# Substitutions in a minibinder designed against UPF0250 protein IMCC1989_2420

Target, from Gammaproteobacteria: MADNVNDQSTTPPVIEFPCHNYPVKIMGEASDTFLEFVLATTEVYAPNFDRNKVALKQSSKAKFSSVTVFITATGAKQLEEYHQALKANTAVKIVL

Starting binder, 83 residues: SFKIDIEDFVDMVELIVESFEGESPETIKRVANRYAQVKTSSKQKALRIFKIEMIEEYLNKKINKEEMRKYAKRVIKEINKED

The predicted pose of the binder on its target:
């Protein structure tokens, strides 16, 4: 509600927190530094995430990577801060 | 930042779509809603709408990967033409 939801704002009931196994997809320039950054940032904002459930995909030329993590989303503020921290790295191109 | 490399864009679209294989419709709707809230240039908005469309059409089996890559090439060539 603090951020304006647009013209499709017929909002279903509020998402209940904690929301377990919440998928976040982080895409950007492929490297071990990229993966390490995503995991370290996830540890700060969602420290209970299961490192055994991290999914990694690469683009056909291996120039880009997609990392999927599954976190416990504890609140809208936590998610917003997590997304902002991820996007602070210029190697991160998309957070979904 | 002024022109987007065609092959990079096409590869990124494919990566995005593949990353959503097996995801729930609720996850896809959440992503679409977040993109609709973004105030940005009309070009960036068009690219975001396109990406969501490709996810939905591919996962609903309305297009295959070859068609998706073809559409991605068309879109980015149109975007790059502004210069």
């Amino acid at each position: 509600m603090a951020d304006n939801v647009n013209d499709q704002s017929t909002t279903p009931p509020v998402i209940e927190f904690p929301c377990h196994n919440y998928p976040v997809k982080i895409m950007g320039e492929a490297s071990d530094t990229f993966l390490e950054f995503v995991l370290a940032t996830t540890e700060v904002y969602a420290p209970n995430f299961d490192r055994n459930k991290v999914a990694l995909k690469q683009s056909s030329k291996a120039k880009f990577s997609s990392v999927t993590v599954f976190i416990t989303a504890t609140g809208a503020k936590q998610l917003e801060e997590y997304h902002q921290a991820l996007k602070a790295n210029t190697a991160v191109k998309i957070v979904l | 930042s002024f022109k987007i490399d065609i092959e990079d864009f096409v590869d990124m679209v494919e990566l995005i779509v593949e990353s959503f294989e097996g995801e729930s419709p609720e996850t896809i709707k959440r992503v679409a809603n977040r993109y609709a809230q973004v105030k940005t240039s009309s070009k960036q908005k068009a690219l975001r709408i396109f990406k969501i469309e490709m996810i939905e059409e591919y996962l609903n089996k309305k297009i295959n990967k070859e068609e998706m890559r073809k559409y991605a090439k068309r879109v980015i060539k149109e975007i790059n033409k502004e210069d």

The site lay mainly on the target's strands and an adjoining loop. The binder's first helix covered target Met27, Phe64 and Ile94, with the target's Lys25 and Lys57–Ser66 segment alongside, while its second helix reached target Tyr22 and Leu96. All structures and outcomes were computed, and none was measured in a laboratory.

Each candidate was built from and compared with the current lead, initially the starting binder. Residues belong to the binder unless identified as the target's.

Candidate 1. Once Ile55Leu and Tyr71Lys were introduced, the binder was predicted to bind about as before. These positions, in helices 3 and 4, made no stable target contact in either form, which probably explained the tolerance. Neither substitution was kept.

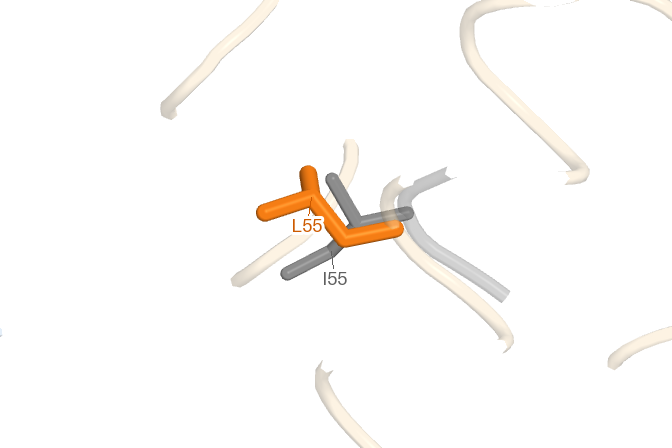
Ile55Leu, with no target residue near enough to draw; close-ups show old side chains in gray, new ones in orange and target residues in blue. Throughout, dashed lines are the polar contacts of just the one model drawn; the text counts only contacts that most of the models share.

Candidate 2. With Ala36Thr and Lys51Trp, predicted affinity fell sharply. Thr36 in helix 2 reached target Pro12. In helix 3, Lys51 had only grazed target Ile94, whereas tryptophan packed against both Ile94 and Leu96. Phe20 lost its own contact with target Leu96, suggesting that the bulky ring competed with existing packing.

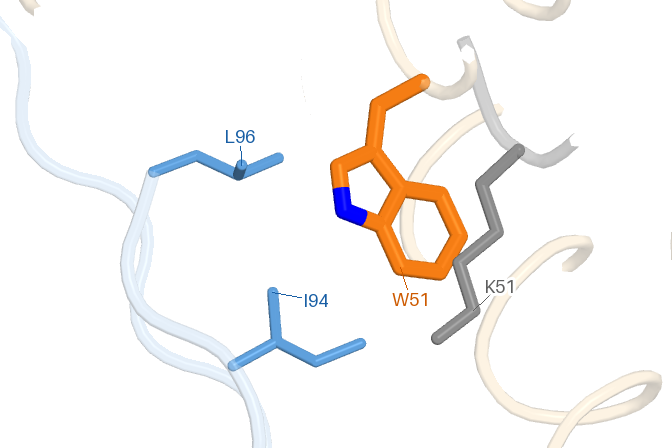
Lys51Trp with target Ile94 and Leu96.

Candidate 3. The Leu15Gln/Ser19Gln variant lost much of its predicted affinity and could not be placed reliably on the target. In helix 1, Leu15 had nestled among target Lys57–Ser59 and Phe64–Ser66, and Ser19 had hydrogen-bonded to target Lys25 and Ser66. Either burying a polar amide at 15 or lengthening the side chain at 19 could have been responsible.

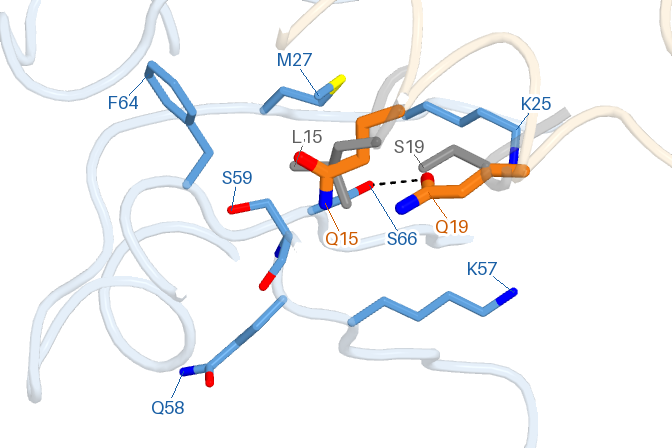
Leu15Gln and Ser19Gln with target Lys25, Met27, Lys57, Gln58, Ser59, Phe64 and Ser66.

Candidate 4. After Ser19Pro and Phe20Leu, modelled binding was far weaker, with no dependable docking position. Proline may have distorted helix 1 where the backbone bonded to target Lys25. Leucine also offered less surface than the ring that had rested on target Lys25 and Leu96.

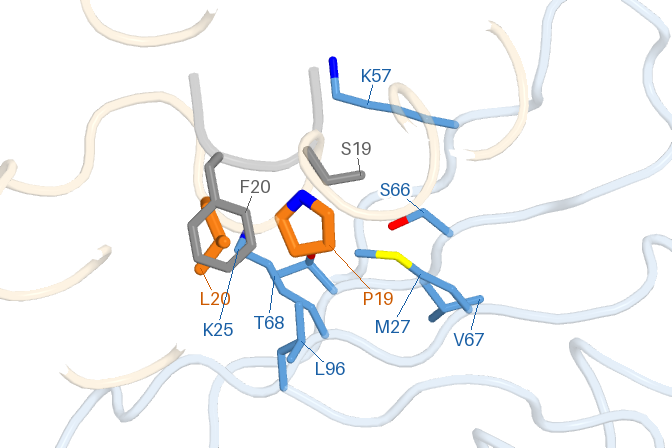
Ser19Pro and Phe20Leu, overlaid on the earlier pose, with target Lys25, Met27, Lys57, Ser66 and Leu96.

Candidate 5. When Asp8Leu and Phe20Glu were put in, expected affinity dropped steeply and the binding geometry became uncertain. Asp8 in helix 1 had touched target Phe64 and formed a salt bridge with target Lys63, which leucine could not replace. Glutamate put a charge where Phe20 had met the hydrophobic target Leu96, a plausible mismatch.

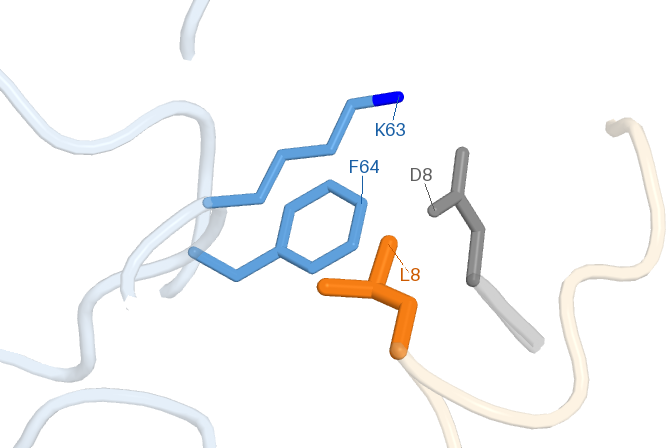
Asp8Leu, overlaid on the earlier pose, with target Lys63 and Phe64.

Candidate 6. The Glu23Asp/Val38Arg variant gained predicted affinity and became the current lead. In the loop after helix 1, the shorter Asp23 kept the salt bridge to target Lys25 but no longer packed against it. In the loop after helix 2, Val38 had made no lasting contact, whereas the long arginine donated a hydrogen bond to the backbone of target Val95. Glu14 also gained a bond to target Ser60, while Ser19 lost its bond to target Ser66. The arginine's reach was a plausible benefit, though it was not tested alone.

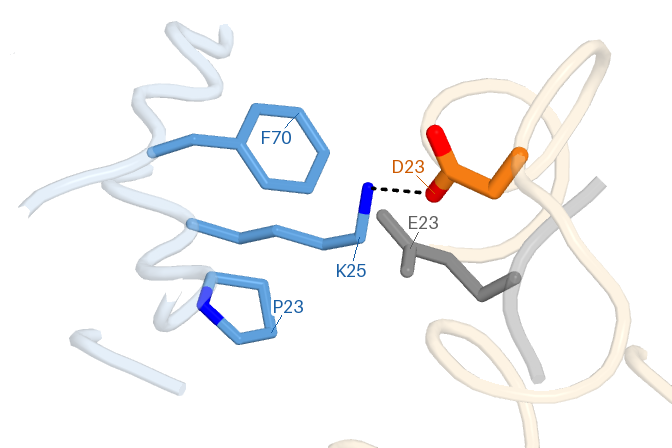
Glu23Asp with target Pro23, Lys25 and Phe70.

Candidate 7. Once Asp11Glu and Tyr35Trp were added, the binder was predicted to bind more tightly, and this became the current lead. In helix 1, Glu11 retained aspartate's packing on target Ser59, Lys61 and Phe64 and its hydrogen bonds to Ser59 and the Lys61 backbone. Its longer side chain also bonded to the backbone of target Ala62. In helix 2, Trp35 packed on target Leu96 as tyrosine had, with a larger ring. Either substitution could have contributed.

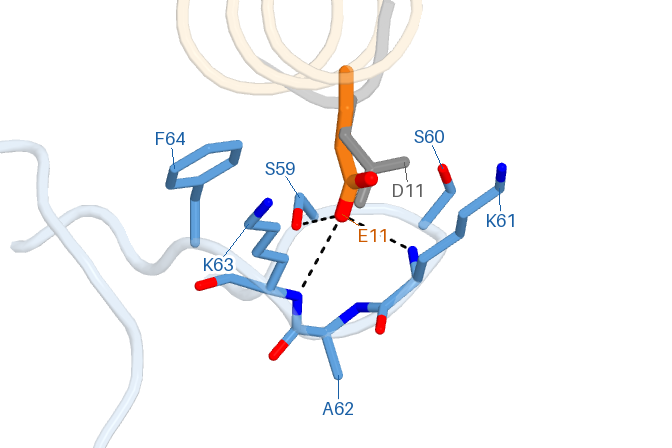
Asp11Glu with the target segment Ser59–Phe64.

Candidate 8. With Asp8Glu and Val31Tyr, computed affinity fell sharply. Glu8 preserved aspartate's contacts. In helix 2, Tyr31 kept valine's contacts with target Pro23 and Leu96 and added target Lys25. However, Thr27 left target Pro23 and Arg38 left target Leu96, suggesting that the ring crowded its neighbors.

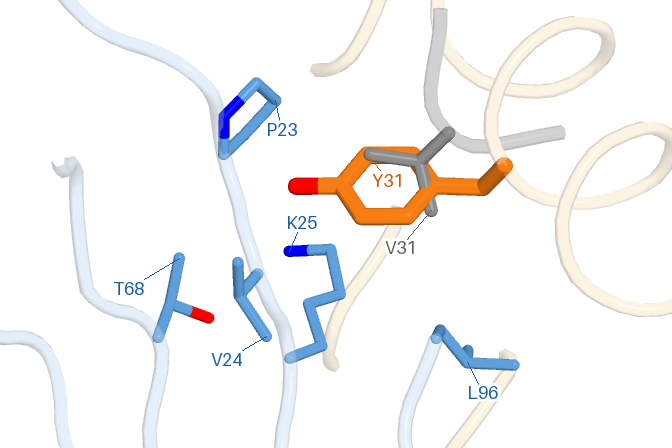
Val31Tyr with target Pro23, Val24, Lys25, Thr68 and Leu96.

Candidate 9. The Leu15Tyr/Arg30Ile variant lost predicted affinity. Tyr15 touched only target Phe64, giving up leucine's broad packing, which by then included target Met27. Ile30 in helix 2 packed on target Pro23 but lacked arginine's hydrogen bond to the target Asn21 backbone. The binder shifted and lost salt bridges to target Lys61 and Lys63, possibly because tyrosine did not fit the leucine's space.

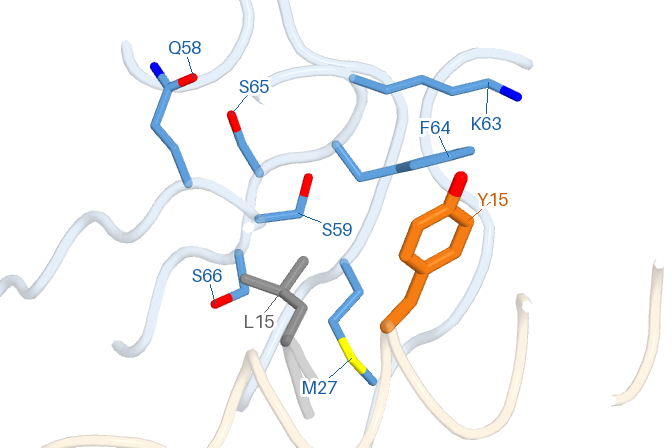
Leu15Tyr with target Met27, Gln58, Ser59 and Lys63–Ser66.

Candidate 10. After Phe20Thr and Gln37Ser, modelled binding was much looser. Position 37 in helix 2 had no persistent target contact before or after. Thr20 lost the ring's contacts with target Lys25 and Leu96, the binder moved, and Met12 left target Met27 and Ile94. This suggested that Phe20 helped seat helix 1.

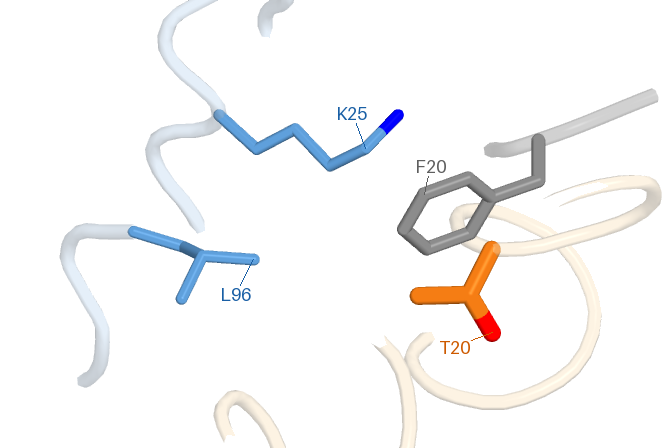
Phe20Thr with target Lys25 and Leu96.

Candidate 11. When Gln37Arg and Lys45Gln were introduced, predicted affinity fell. Neither position 37 nor position 45, in helix 3, contacted the target consistently in either form. Glu21 gained a salt bridge to target Lys57 and Phe20 lost target Leu96, but the contacts did not reveal how the substitutions caused this.

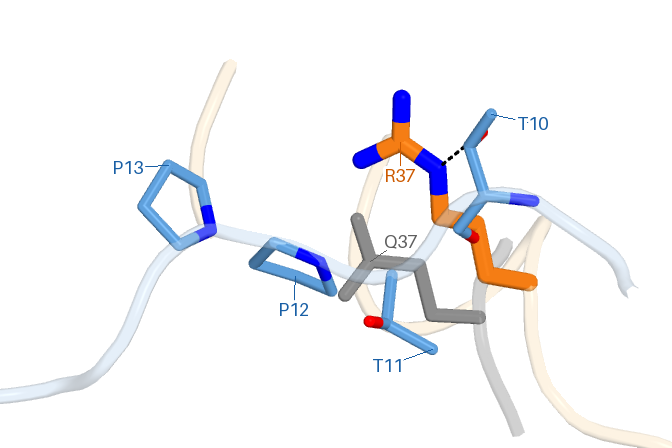
Gln37Arg with target Thr10, Thr11, Pro12 and Pro13.

Candidate 12. The Phe20Asn/Gln37Ser variant lost a great deal of predicted affinity. Ser37 again made no stable contact. Asn20 hydrogen-bonded to target Lys25, but the ring's packing was gone, the binder shifted, and Met12 again left target Met27 and Ile94. A polar bond apparently could not replace the hydrophobic surface.

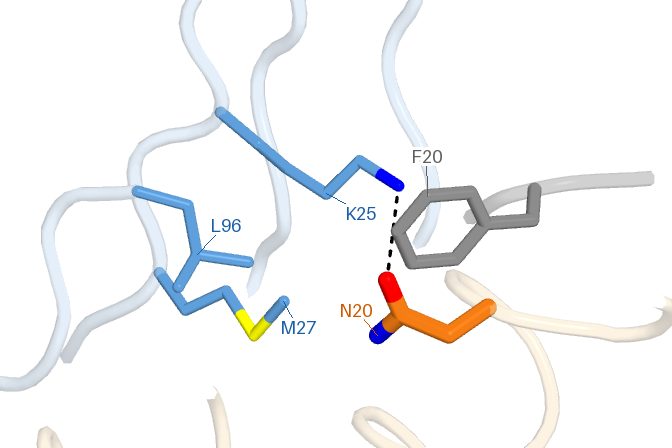
Phe20Asn with target Lys25, Met27 and Leu96.

Candidate 13. Once Asp8Ala and Phe50Ala were made, the binder was expected to bind far more weakly. Ala8 still touched target Phe64 but lost the packing and salt bridge with target Lys63. Position 50 in helix 3 had no stable target contact in either form, so any cost there was presumably indirect, perhaps through the binder's fold.

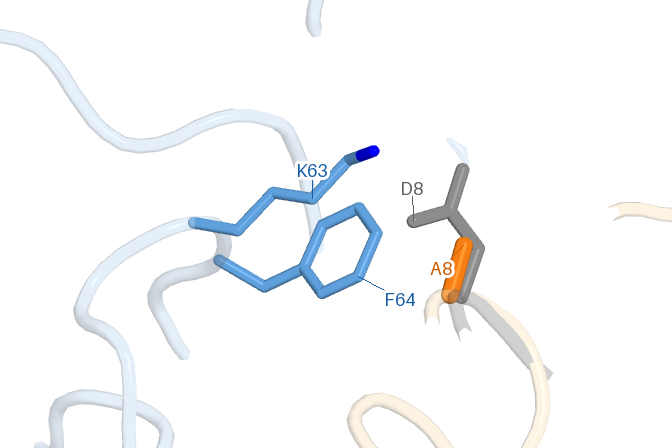
Asp8Ala with target Lys63 and Phe64.

Candidate 14. With Asp8Met and Glu11Thr, predicted affinity held about level, and the current lead was retained. Both new residues touched only target Phe64. The salt bridge to target Lys63 and all of Glu11's hydrogen bonds disappeared, and the contacts did not explain why this was tolerated. Those bonds appeared dispensable in this pairing, so the salt bridge alone was an unlikely explanation for candidate 13.

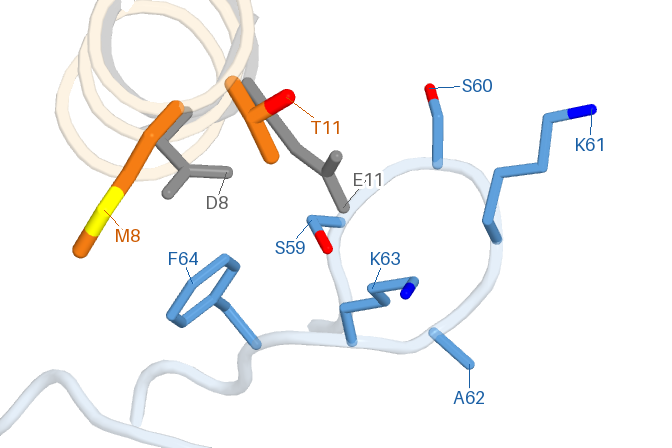
Glu11Thr and Asp8Met with the target segment Ser59–Phe64.

Candidate 15. The Glu14Asn/Phe20Val variant lost much of its computed affinity. In helix 1, Asn14 lacked glutamate's hydrogen bond to target Ser60. Val20 touched target Lys25 but not Leu96, and Leu15 lost target Met27. Valine was hydrophobic but probably too short to stand in for the ring.

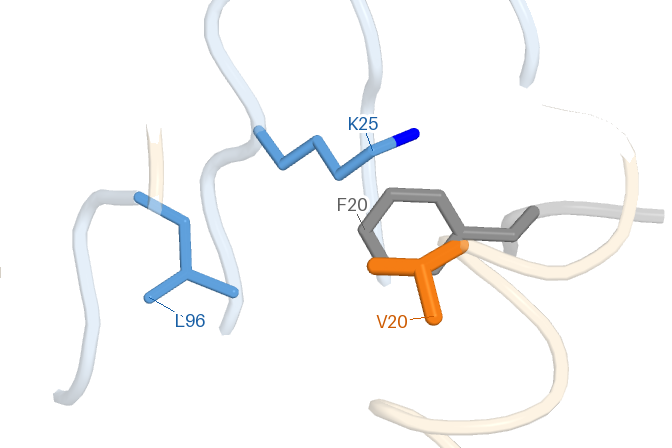
Phe20Val with target Lys25 and Leu96.

Candidate 16. After Glu21Arg and Arg30Glu, predicted binding was far weaker. In the loop after helix 1, Glu21 had only brushed target Lys57, while Arg21 bonded to it through its own backbone but brought a like charge nearby. Glu30 packed on target Pro23 and, like isoleucine earlier, lacked the bond to the target Asn21 backbone. Either charge reversal could have been costly.

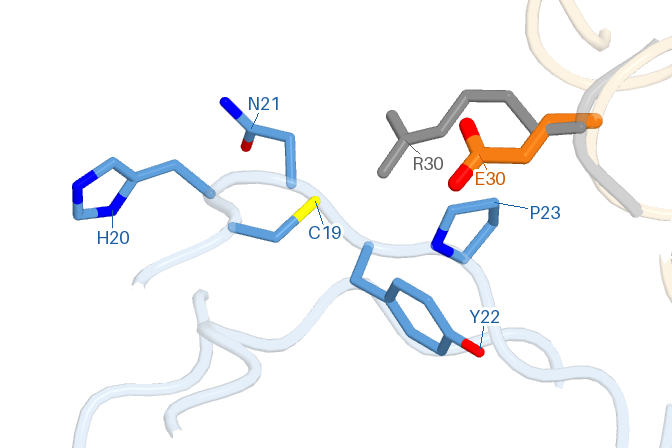
Arg30Glu with the target segment Cys19–Pro23.

Candidate 17. When Glu11Arg and Ser19Asn were put in, modelled affinity dropped steeply and no reliable complex emerged. Arginine placed a positive charge where glutamate had bonded to the target loop bearing Lys61 and Lys63, inviting repulsion. Asparagine may also have been too large where the Ser19 backbone had bonded to target Lys25.

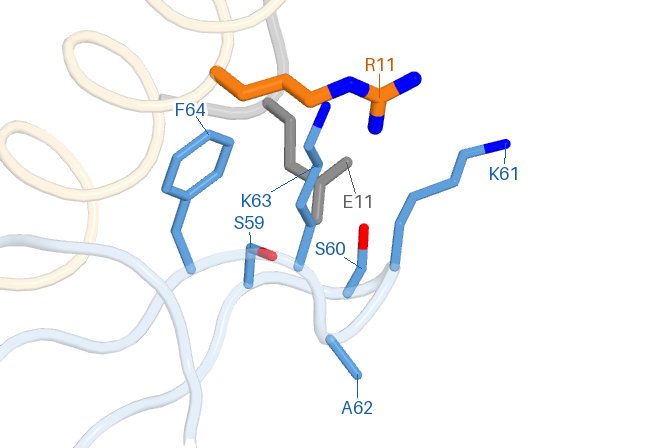
Glu11Arg with the target segment Ser59–Phe64.

Candidate 18. The Ser19Glu/Val31Ala variant lost much of its predicted affinity and had no well-defined position on the target. Alanine shortened the side chain that had packed on target Pro23 and Leu96. Nearby target lysines might have suited an acid at 19, but the result was again consistent with limited room there.

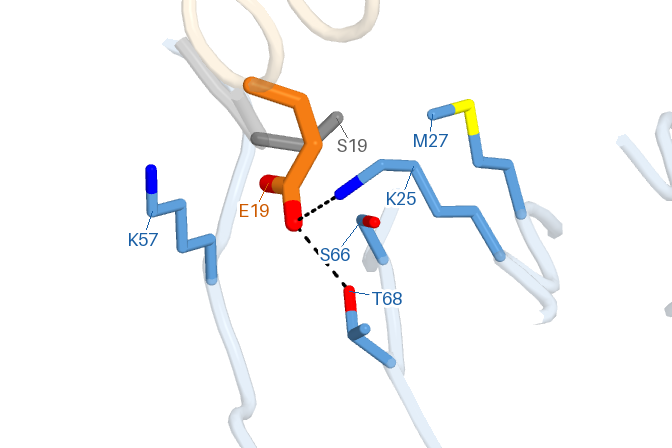
Ser19Glu with target Lys25, Met27, Lys57, Ser66 and Thr68.

Candidate 19. Once Phe20Tyr and Glu53Met were introduced, the binder was predicted to bind much more loosely. Position 53 in helix 3 made no sustained target contact either way. Tyr20 kept target Lys25 but lost Leu96, and helix 2 lost packing on target Tyr22 and Pro23. Even an added hydroxyl may have been too much for this space.

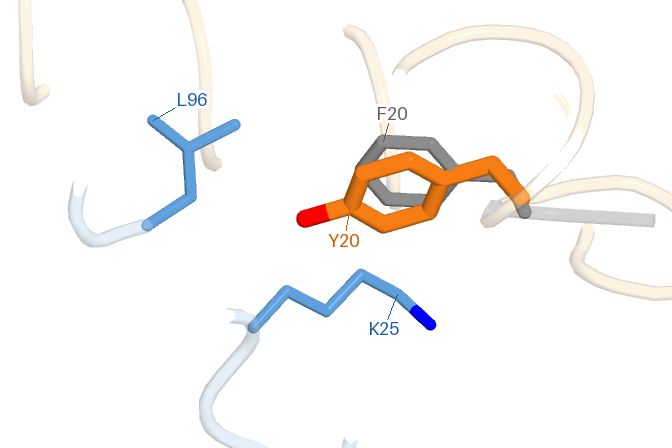
Phe20Tyr with target Lys25 and Leu96.

The best design was candidate 7, carrying Asp11Glu, Glu23Asp, Tyr35Trp and Val38Arg. It had a confidently modelled interface and was predicted to bind far better than the starting binder.

Final binder: SFKIDIEDFVEMVELIVESFEGDSPETIKRVANRWAQRKTSSKQKALRIFKIEMIEEYLNKKINKEEMRKYAKRVIKEINKED

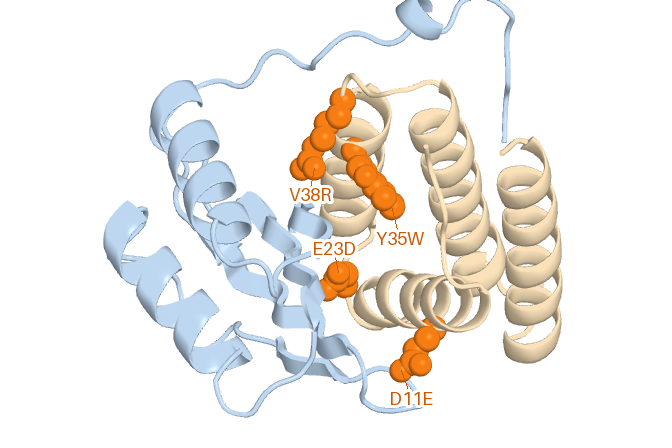
The final complex, with the target in pale blue, the binder in pale orange and side chains that differ from the start as orange spheres.

The predictions favored a closely fitted hydrophobic center. Met12, Leu15 and Ile16 together covered target Met27, Phe64 and Ile94, while Phe20, Val31 and Trp35 gathered around target Leu96. The preferred side chains were leucine at 15, a small serine at 19, phenylalanine at 20 and a compact valine at 31. Every candidate altering one of these fared worse, although each also carried a second substitution.

At the edges, the predictions favored acidic residues at 7, 8, 11 and 14 facing the target's lysine-bearing Ser59–Lys63 loop, with some latitude at 8 and 11, and aspartate at 23 beside target Lys25. On the other flank, arginines at 30, 34 and 38 donated hydrogen bonds to the target backbone. The predictions argued against larger rings at 15, 31 or 51, positive charge near the target's lysines, and trading the central packing for polar contacts.